Client: The target is a collagen-like protein from Sphingobacterium, possibly a single domain of it: MGTQGEKGEPGDQGTDGNKGDPGKGGGLGNVYYSDWKYYDFTSLNTGYWRATVSEPVISNEILTKGTTIVYFKRDGQVFKTDYLTDSESLTQRLELGQIWLYSSWDPSSTMFRYIIIPPSKTIAAKAIQAKSKSTGQAYVELCEMLKIEL

The starting design is a 71-residue minibinder: QQNFSPEEMNDLLQLAAMLVILHMRREGIKSLEEALKQVLRDEDYSEIFSQFKPEHWDTFFKMFEQIKAQQ

Predicted complex (target, then binder):
């Protein structure tokens, strides 16, 4: 597949792309989350689109021991990355201070939200994901638990 | 097996109590004792409870009662 998202320049720039929210500390304790937002995606001319979102809250501790979940809205439902079907993909890659999003379609009209969860809360977040019947239900239950506005 | 600070450990205990309450709501369980029997043997919940030291159980029960009272 000659259309991988890191082909060319993306991982080395560090200075372009979308500015994230500065981390909303409105959740339970030290949980941070963004508003639902559109991002500017760049066509890679390979059948993929990429966005880079700058978010300084993503520290080495978050990368190694925490978790970052990216959600998107589609057809009235909430999905999360990595989203993989037989014909479509929308995936995330985390770097220090950055979220990279790769999509197999142009998601410029798609709303995104991310939630950054510290190590002490990650174990509970995993349990929610494992026990919920759907991604949409898991999203609602996680937001309720972490006091995040839907 | 992580080294949580006291503040982080309290967060974990509070979230564990919330998870048990959520489980009780989903399954229609009214007894904490029955809910604990289920979650302690459930592989999806086991990691959170594996973080507990014996002294944490009193704190967990207090938090459970406080959260339940707010429902």
């Amino acid at each position: 597949m000659g259309t991988q998202g890191e082909k060319g320049e993306p991982g080395d720039q560090g200075t372009d792309g979308n500015k994230g929210d500065p981390g909303k500390g409105g959740g339970l304790g030290n949980v941070y989350y963004s508003d639902w937002k559109y991002y500017d995606f760049t066509s890679l001319n390979t059948g993929y689109w990429r966005a880079t979102v700058s978010e300084p809250v993503i520290s080495n501790e978050i990368l190694t021991k925490g978790t970052t979940i990216v959600y998107f809205k589609r057809d009235g439902q909430v999905f999360k990355t990595d989203y993989l079907t037989d014909s479509e993909s929308l995936t995330q890659r985390l770097e220090l201070g950055q979220i990279w999003l790769y999509s197999s379609w142009d998601p410029s009209s798609t709303m995104f939200r991310y939630i950054i969860i510290p190590p002490s809360k990650t174990i509970a977040a995993k349990a929610i994901q494992a026990k919920s019947k759907s991604t949409g239900q898991a999203y609602v239950e996680l937001c309720e638990m972490l006091k995040i506005e839907l | 097996q992580q080294n949580f600070s006291p503040e982080e450990m309290n967060d974990l205990l509070q979230l564990a109590a919330m998870l048990v309450i959520l489980h009780m709501r989903r399954e229609g369980i009214k007894s904490l004792e029955e809910a604990l029997k289920q979650v302690l043997r459930d592989e999806d919940y086991s990691e959170i409870f594996s973080q507990f030291k014996p002294e944490h159980w009193d704190t967990f029960f207090k938090m459970f009662e406080q959260i339940k009272a707010q429902q």

Where do they meet?

Consultant: Every structure and every effect on binding here is computed, not measured. The site is largely helical, with a nonpolar patch of target Ile123, Ala124, Ala127, Ile128 and Met145 bordered by charged Lys121, Lys131, Glu141 and Glu144. The binder meets it mainly through helices 1 and 3. We compare each mutant with the working design, meaning the best so far, beginning with your starting sequence.

Client: Is Asp11→Ala + Leu15→Tyr predicted to improve on the working design?

Consultant: No, it is a step backward. Both positions are in helix 1. Ala11 loses the salt bridge to target Lys121, while Tyr15 keeps leucine's contacts with target Lys121, Ala124 and Met145 and adds Leu146. Elsewhere, binder Phe4 and Gln51 leave target Ile123. The extra packing may not repay these losses, but neither edit can be blamed alone.

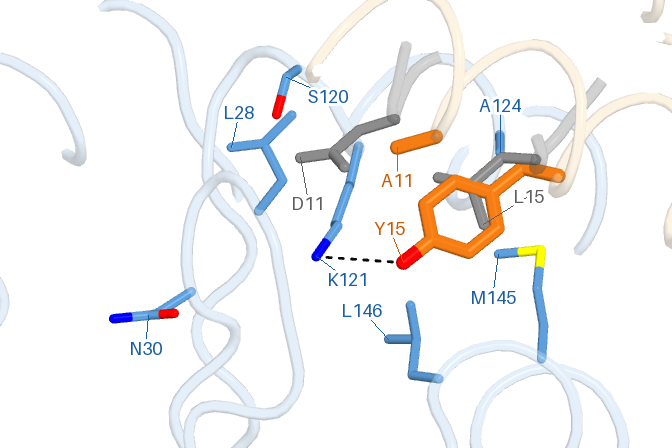
Asp11→Ala + Leu15→Tyr near target Lys121, Met145 and Leu146, with old side chains gray, new ones orange and target residues blue. In every panel, a dashed line is a polar contact in that particular model; the text counts only contacts that most of the models share.

Client: True or false: Leu15→Glu + Asp42→Tyr changes predicted binding very little.

Consultant: False; predicted binding deteriorates. Glu15 gains a salt bridge to target Lys121, but Tyr42, in a binder loop, merely rests against target Lys131 where aspartate paired with its charge. That loss could matter, as could placing a carboxylate against the target's nonpolar Ala124 and Met145.

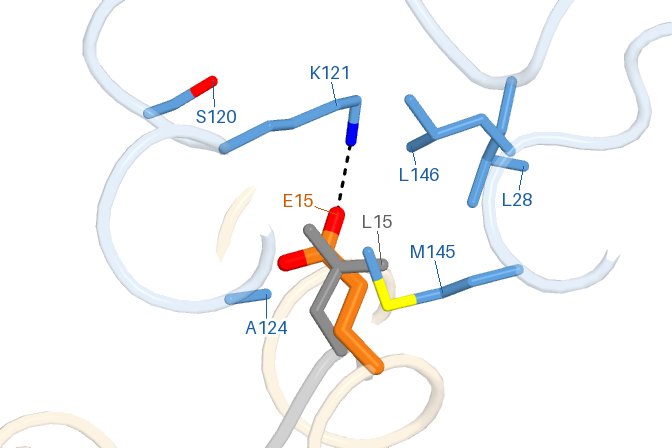
Leu15→Glu beside target Lys121, Ala124 and Met145.

Client: With Trp57→Met, would the binder be expected to hold the target more firmly?

Consultant: No, far less firmly. This helix 4 position has no stable target contact with either side chain, and binder Phe4 slipping off target Ile123 hardly explains so large a drop. Tryptophan may support the binder's own fold.

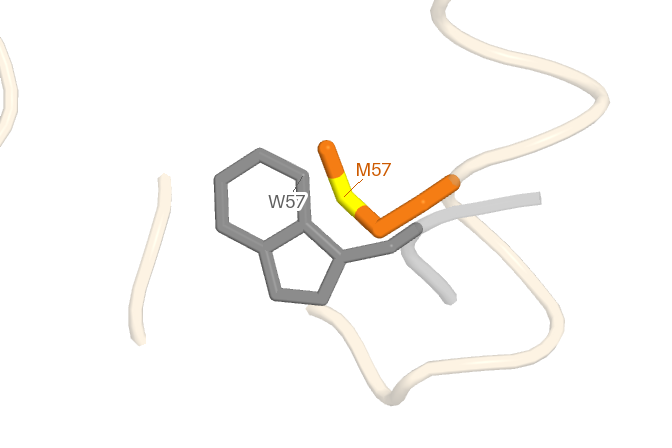
Trp57→Met, with no target residue near enough to draw.

Client: What does Asp44→Asn do to predicted binding?

Consultant: It weakens it. In helix 3, Asn44 still lies against target Ala130 and Lys131, but the neutral amide cannot keep the salt bridge to that lysine. With the shape so similar, the missing charge is the likely cost.

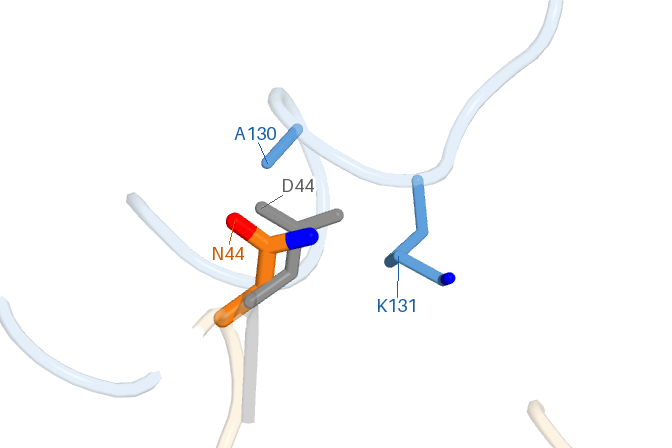
Asp44→Asn beside target Ala130 and Lys131.

Client: Is Arg25→His + Arg26→Met predicted to bind less or more avidly than the working design?

Consultant: Far less avidly. In the working design, these helix 1 arginines face the target's acidic edge: Arg25 pairs with Glu144, while Arg26 pairs with Glu141 and hydrogen-bonds to Ser132. The mutant cannot be placed reliably on the target, so its contacts are unknown. Removing both positive charges plausibly removes an anchor.

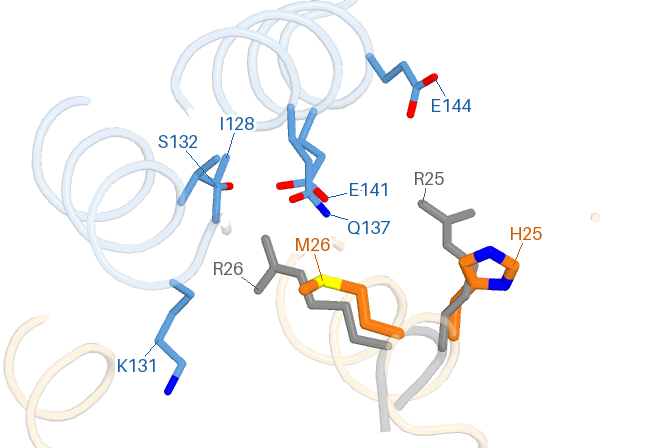
Arg25→His + Arg26→Met with target Lys131, Ser132, Glu141 and Glu144.

Client: Is the Gln2→Ile mutant modelled as binding more tightly?

Consultant: No, less tightly. Gln2, in the binder's opening loop, only grazes target Lys65 and Pro119, and Ile2 finds no lasting partner. Such faint contacts do not explain the result.

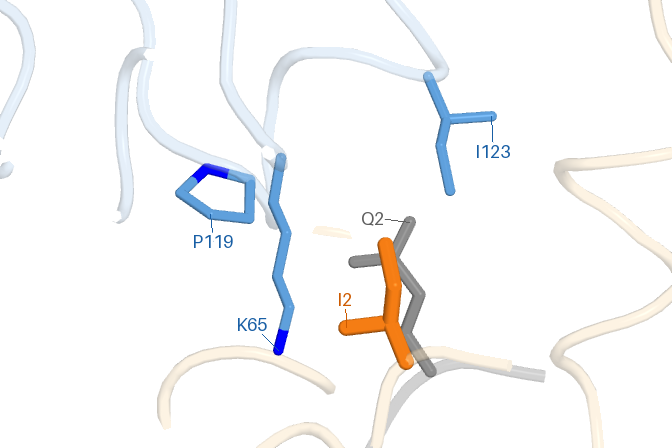
Gln2→Ile with target Lys65, Pro119 and Ile123.

Client: Would Leu19→Lys + Arg26→Glu be a predicted improvement?

Consultant: No, a large step backward. Leu19, in helix 1, normally nestles among target Ala124, Ala127, Ile128 and Met145. Lysine would bring charge into that oily patch, and Glu26 would face the like charge of target Glu141. Either could hurt, but this is inference, since the mutant has no dependable placement.

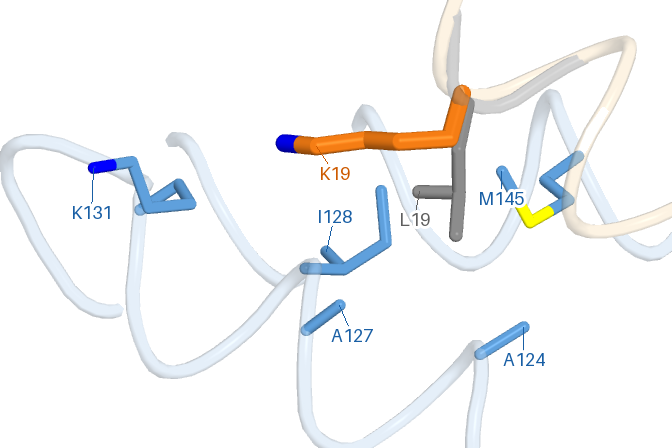
Leu19→Lys laid onto the working design's pose, near target Ala124, Ala127, Ile128 and Met145.

Client: True or false: Leu22→Ala makes little difference to computed binding.

Consultant: False; it deteriorates sharply. Leu22, in helix 1, leans on target Glu141, which alanine no longer reaches. Binder Arg25 also loses its salt bridge to target Glu144, and Arg26 its hydrogen bond to target Ser132. Bulk at position 22 seems to help seat this end of the helix.

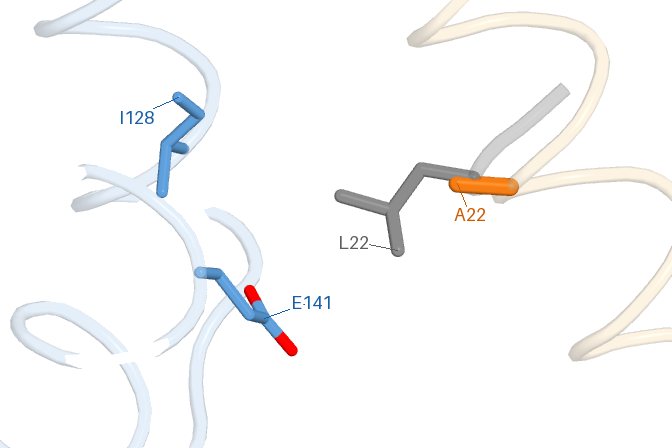
Leu22→Ala near target Ile128 and Glu141.

Client: Would Ile48→Val give a firmer predicted hold?

Consultant: Yes, a firmer one, and this mutant becomes the working design. The smaller helix 3 side chain keeps target Ile123 but gives up Ala124. Binder Met18 gains contact with target Glu144, while binder Gln51 leaves Ile123 and Arg26 loses its hydrogen bond to Ser132. Trimming a carbon may let the helices settle differently, though the contacts offer no clear explanation.

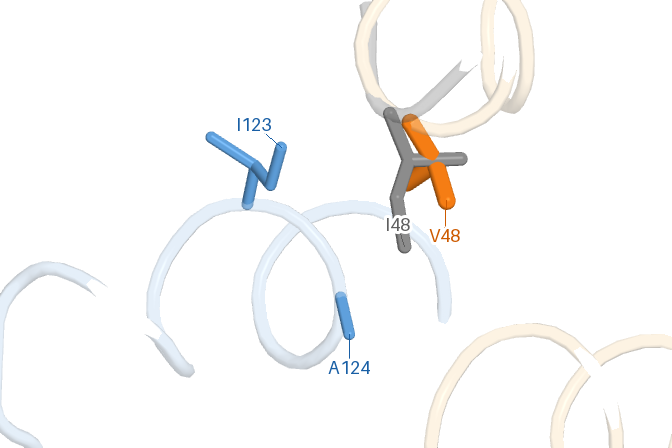
Ile48→Val beside target Ile123 and Ala124.

Client: What is Leu12→Pro + Glu47→Asp expected to do to binding?

Consultant: Weaken it. In the working design, Leu12 of helix 1 and Glu47 of helix 3 both touch target Ile123. Pro12 loses that contact and the shorter Asp47 scarcely makes it. Binder Phe4 and Glu8 also leave target Ser120. Proline may distort helix 1, as it lacks a backbone amide hydrogen, but the two effects cannot be separated.

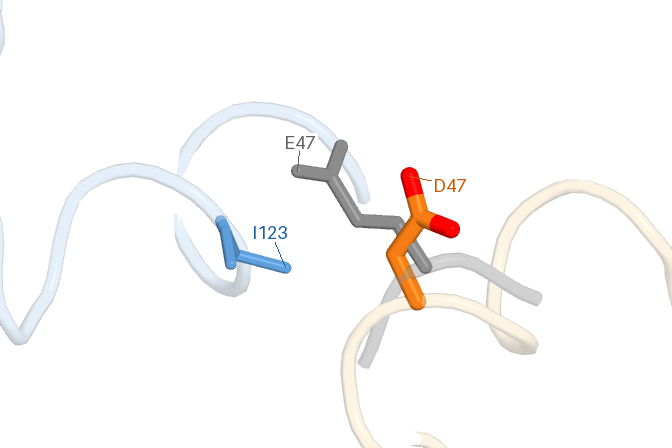
Glu47→Asp beside target Ile123.

Client: Does Leu12→Phe + Arg26→Tyr bind less or more avidly in the predictions?

Consultant: Much less avidly. Phe12 retains contact with target Ile123. Tyr26 hydrogen-bonds to target Glu141 and lies against it, but loses arginine's salt bridge there and its contact with target Lys131. A neutral hydrogen bond may be a poor substitute for the charge pair, although the larger ring at 12 could contribute too.

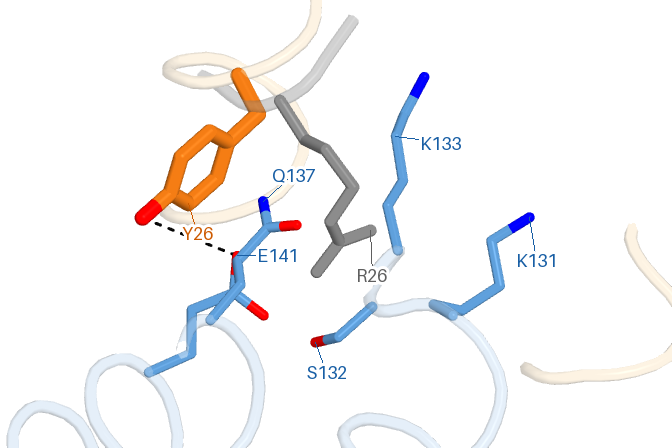
Arg26→Tyr among target Lys131, Gln137 and Glu141.

Client: Is Phe60→Met predicted to bind more tightly than the working design?

Consultant: No, far less tightly. Neither side chain engages the target from this helix 4 position, so the contacts give no reason. As with Trp57, the aromatic ring may brace the fold behind the binding helices.

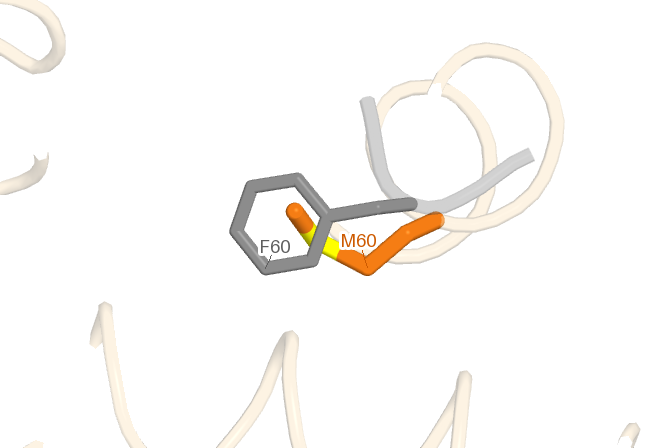
Phe60→Met, with no target residue close enough to show.

Client: Is Arg26→Met by itself a predicted improvement?

Consultant: No, a large step backward. Methionine only brushes target Gln137 and Glu141, losing the salt bridge to Glu141 and the packing against Lys131. Binder Met18 and Tyr45 also lose contacts, although Leu15 gains target Leu28. This single edit isolates Arg26, and suggests that a long side chain is insufficient without the charged tip.

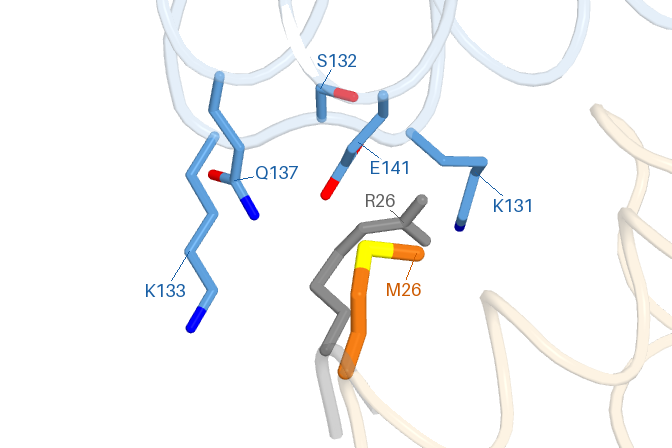
Arg26→Met among target Lys131, Gln137 and Glu141.

Client: True or false: Gln2→Glu + Leu22→Arg changes predicted binding very little.

Consultant: True, so the working design stays. Glu2 skims target Lys65 as glutamine does. Arg22 forms a salt bridge with target Glu141, hydrogen-bonds to the backbone of Ile128 and touches Met145. However, binder Arg25 and Met18 lose target Glu144, and Leu19 loses target Ala124. The gains and losses may simply cancel.

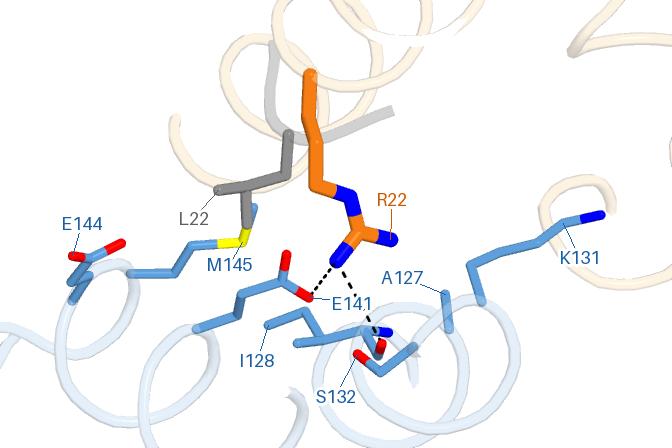
Leu22→Arg near target Ile128, Glu141, Glu144 and Met145.

Client: With Gln2→Ile + Leu12→His, would the binder be expected to hold on more firmly?

Consultant: Yes, more firmly, and both edits join Val48 in the working design. Ile2 now rests on target Ile123, and His12 keeps leucine's contact with that same residue. Gln2→Ile alone makes no such contact in the starting design and fares worse, so its value seems to depend on context, perhaps His12 or Val48. His12 might also help in its own right.

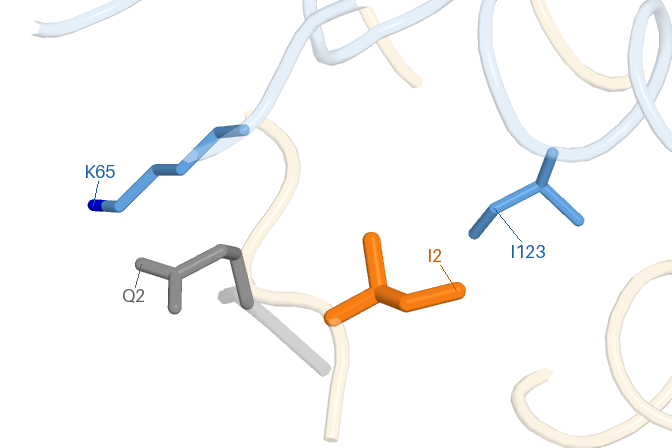
Gln2→Ile with target Lys65 and Ile123.

Client: What does Leu22→Phe + Asp44→Ala do to modelled binding?

Consultant: It strengthens it, and both edits are carried forward. Where Leu22 touches only target Glu141, the ring also covers Ile128, Glu144 and Met145. Binder Arg26 trades contact with target Lys133 for Ser132 and Gln137, and binder Glu27 gains a salt bridge to Lys133. Ala44 still touches target Lys131 but loses that salt bridge and the contact with Ala130. Since Asp44→Asn is unfavorable, Phe22 is the likelier source of the gain, though no mutant isolates it.

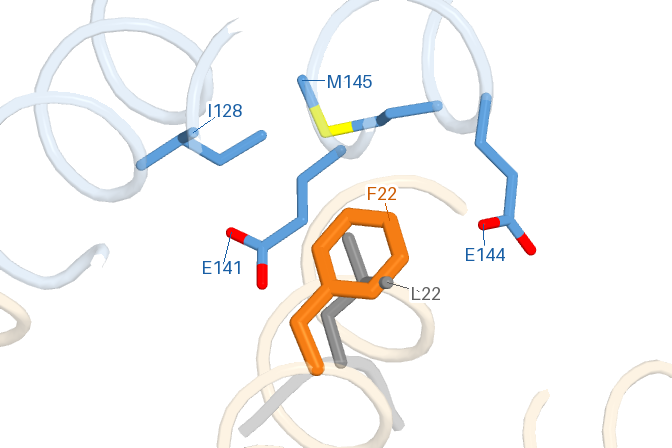
Leu22→Phe among target Ile128, Glu141, Glu144 and Met145.

Client: Which design comes out best overall?

Consultant: The one carrying Gln2→Ile + Leu12→His + Leu22→Phe + Asp44→Ala + Ile48→Val. Its predicted binding is far better than the starting design's, and its interface is modelled with confidence.

Its sequence is: QINFSPEEMNDHLQLAAMLVIFHMRREGIKSLEEALKQVLRDEAYSEVFSQFKPEHWDTFFKMFEQIKAQQ

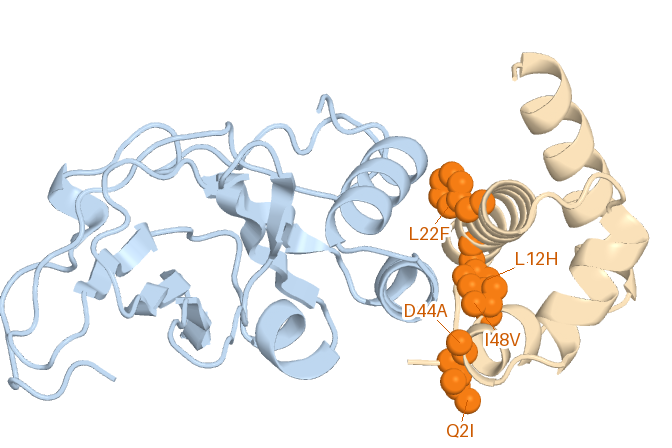
The whole final complex, with the target pale blue, the binder pale orange and side chains that differ from the start as orange spheres.

Client: What does this target want from a binder?

Consultant: The predictions favor a nonpolar face on helix 1, framed by complementary charges. Binder Leu15, Met18 and Leu19 cover the patch around target Ala124 and Met145, joined by a bulky residue at 22, phenylalanine in the best design. Around target Ile123, they favor valine at binder position 48, and histidine at 12 introduced together with isoleucine at 2.

Among the charges, binder Arg26 facing target Glu141 has the strongest support. Binder Asp11, Arg25, Glu27 and Asp42 pair with target Lys121, Glu144, Lys133 and Lys131 respectively, though none is tested alone. The salt bridge at binder position 44 can be spared when alanine arrives with Phe22.

The predictions argue against replacing Arg26, shrinking position 22 to alanine, or swapping Trp57 or Phe60 for methionine, even though those rings lie away from the target. On the weaker evidence of paired edits, they also disfavor charge at 15 or 19 and proline at 12.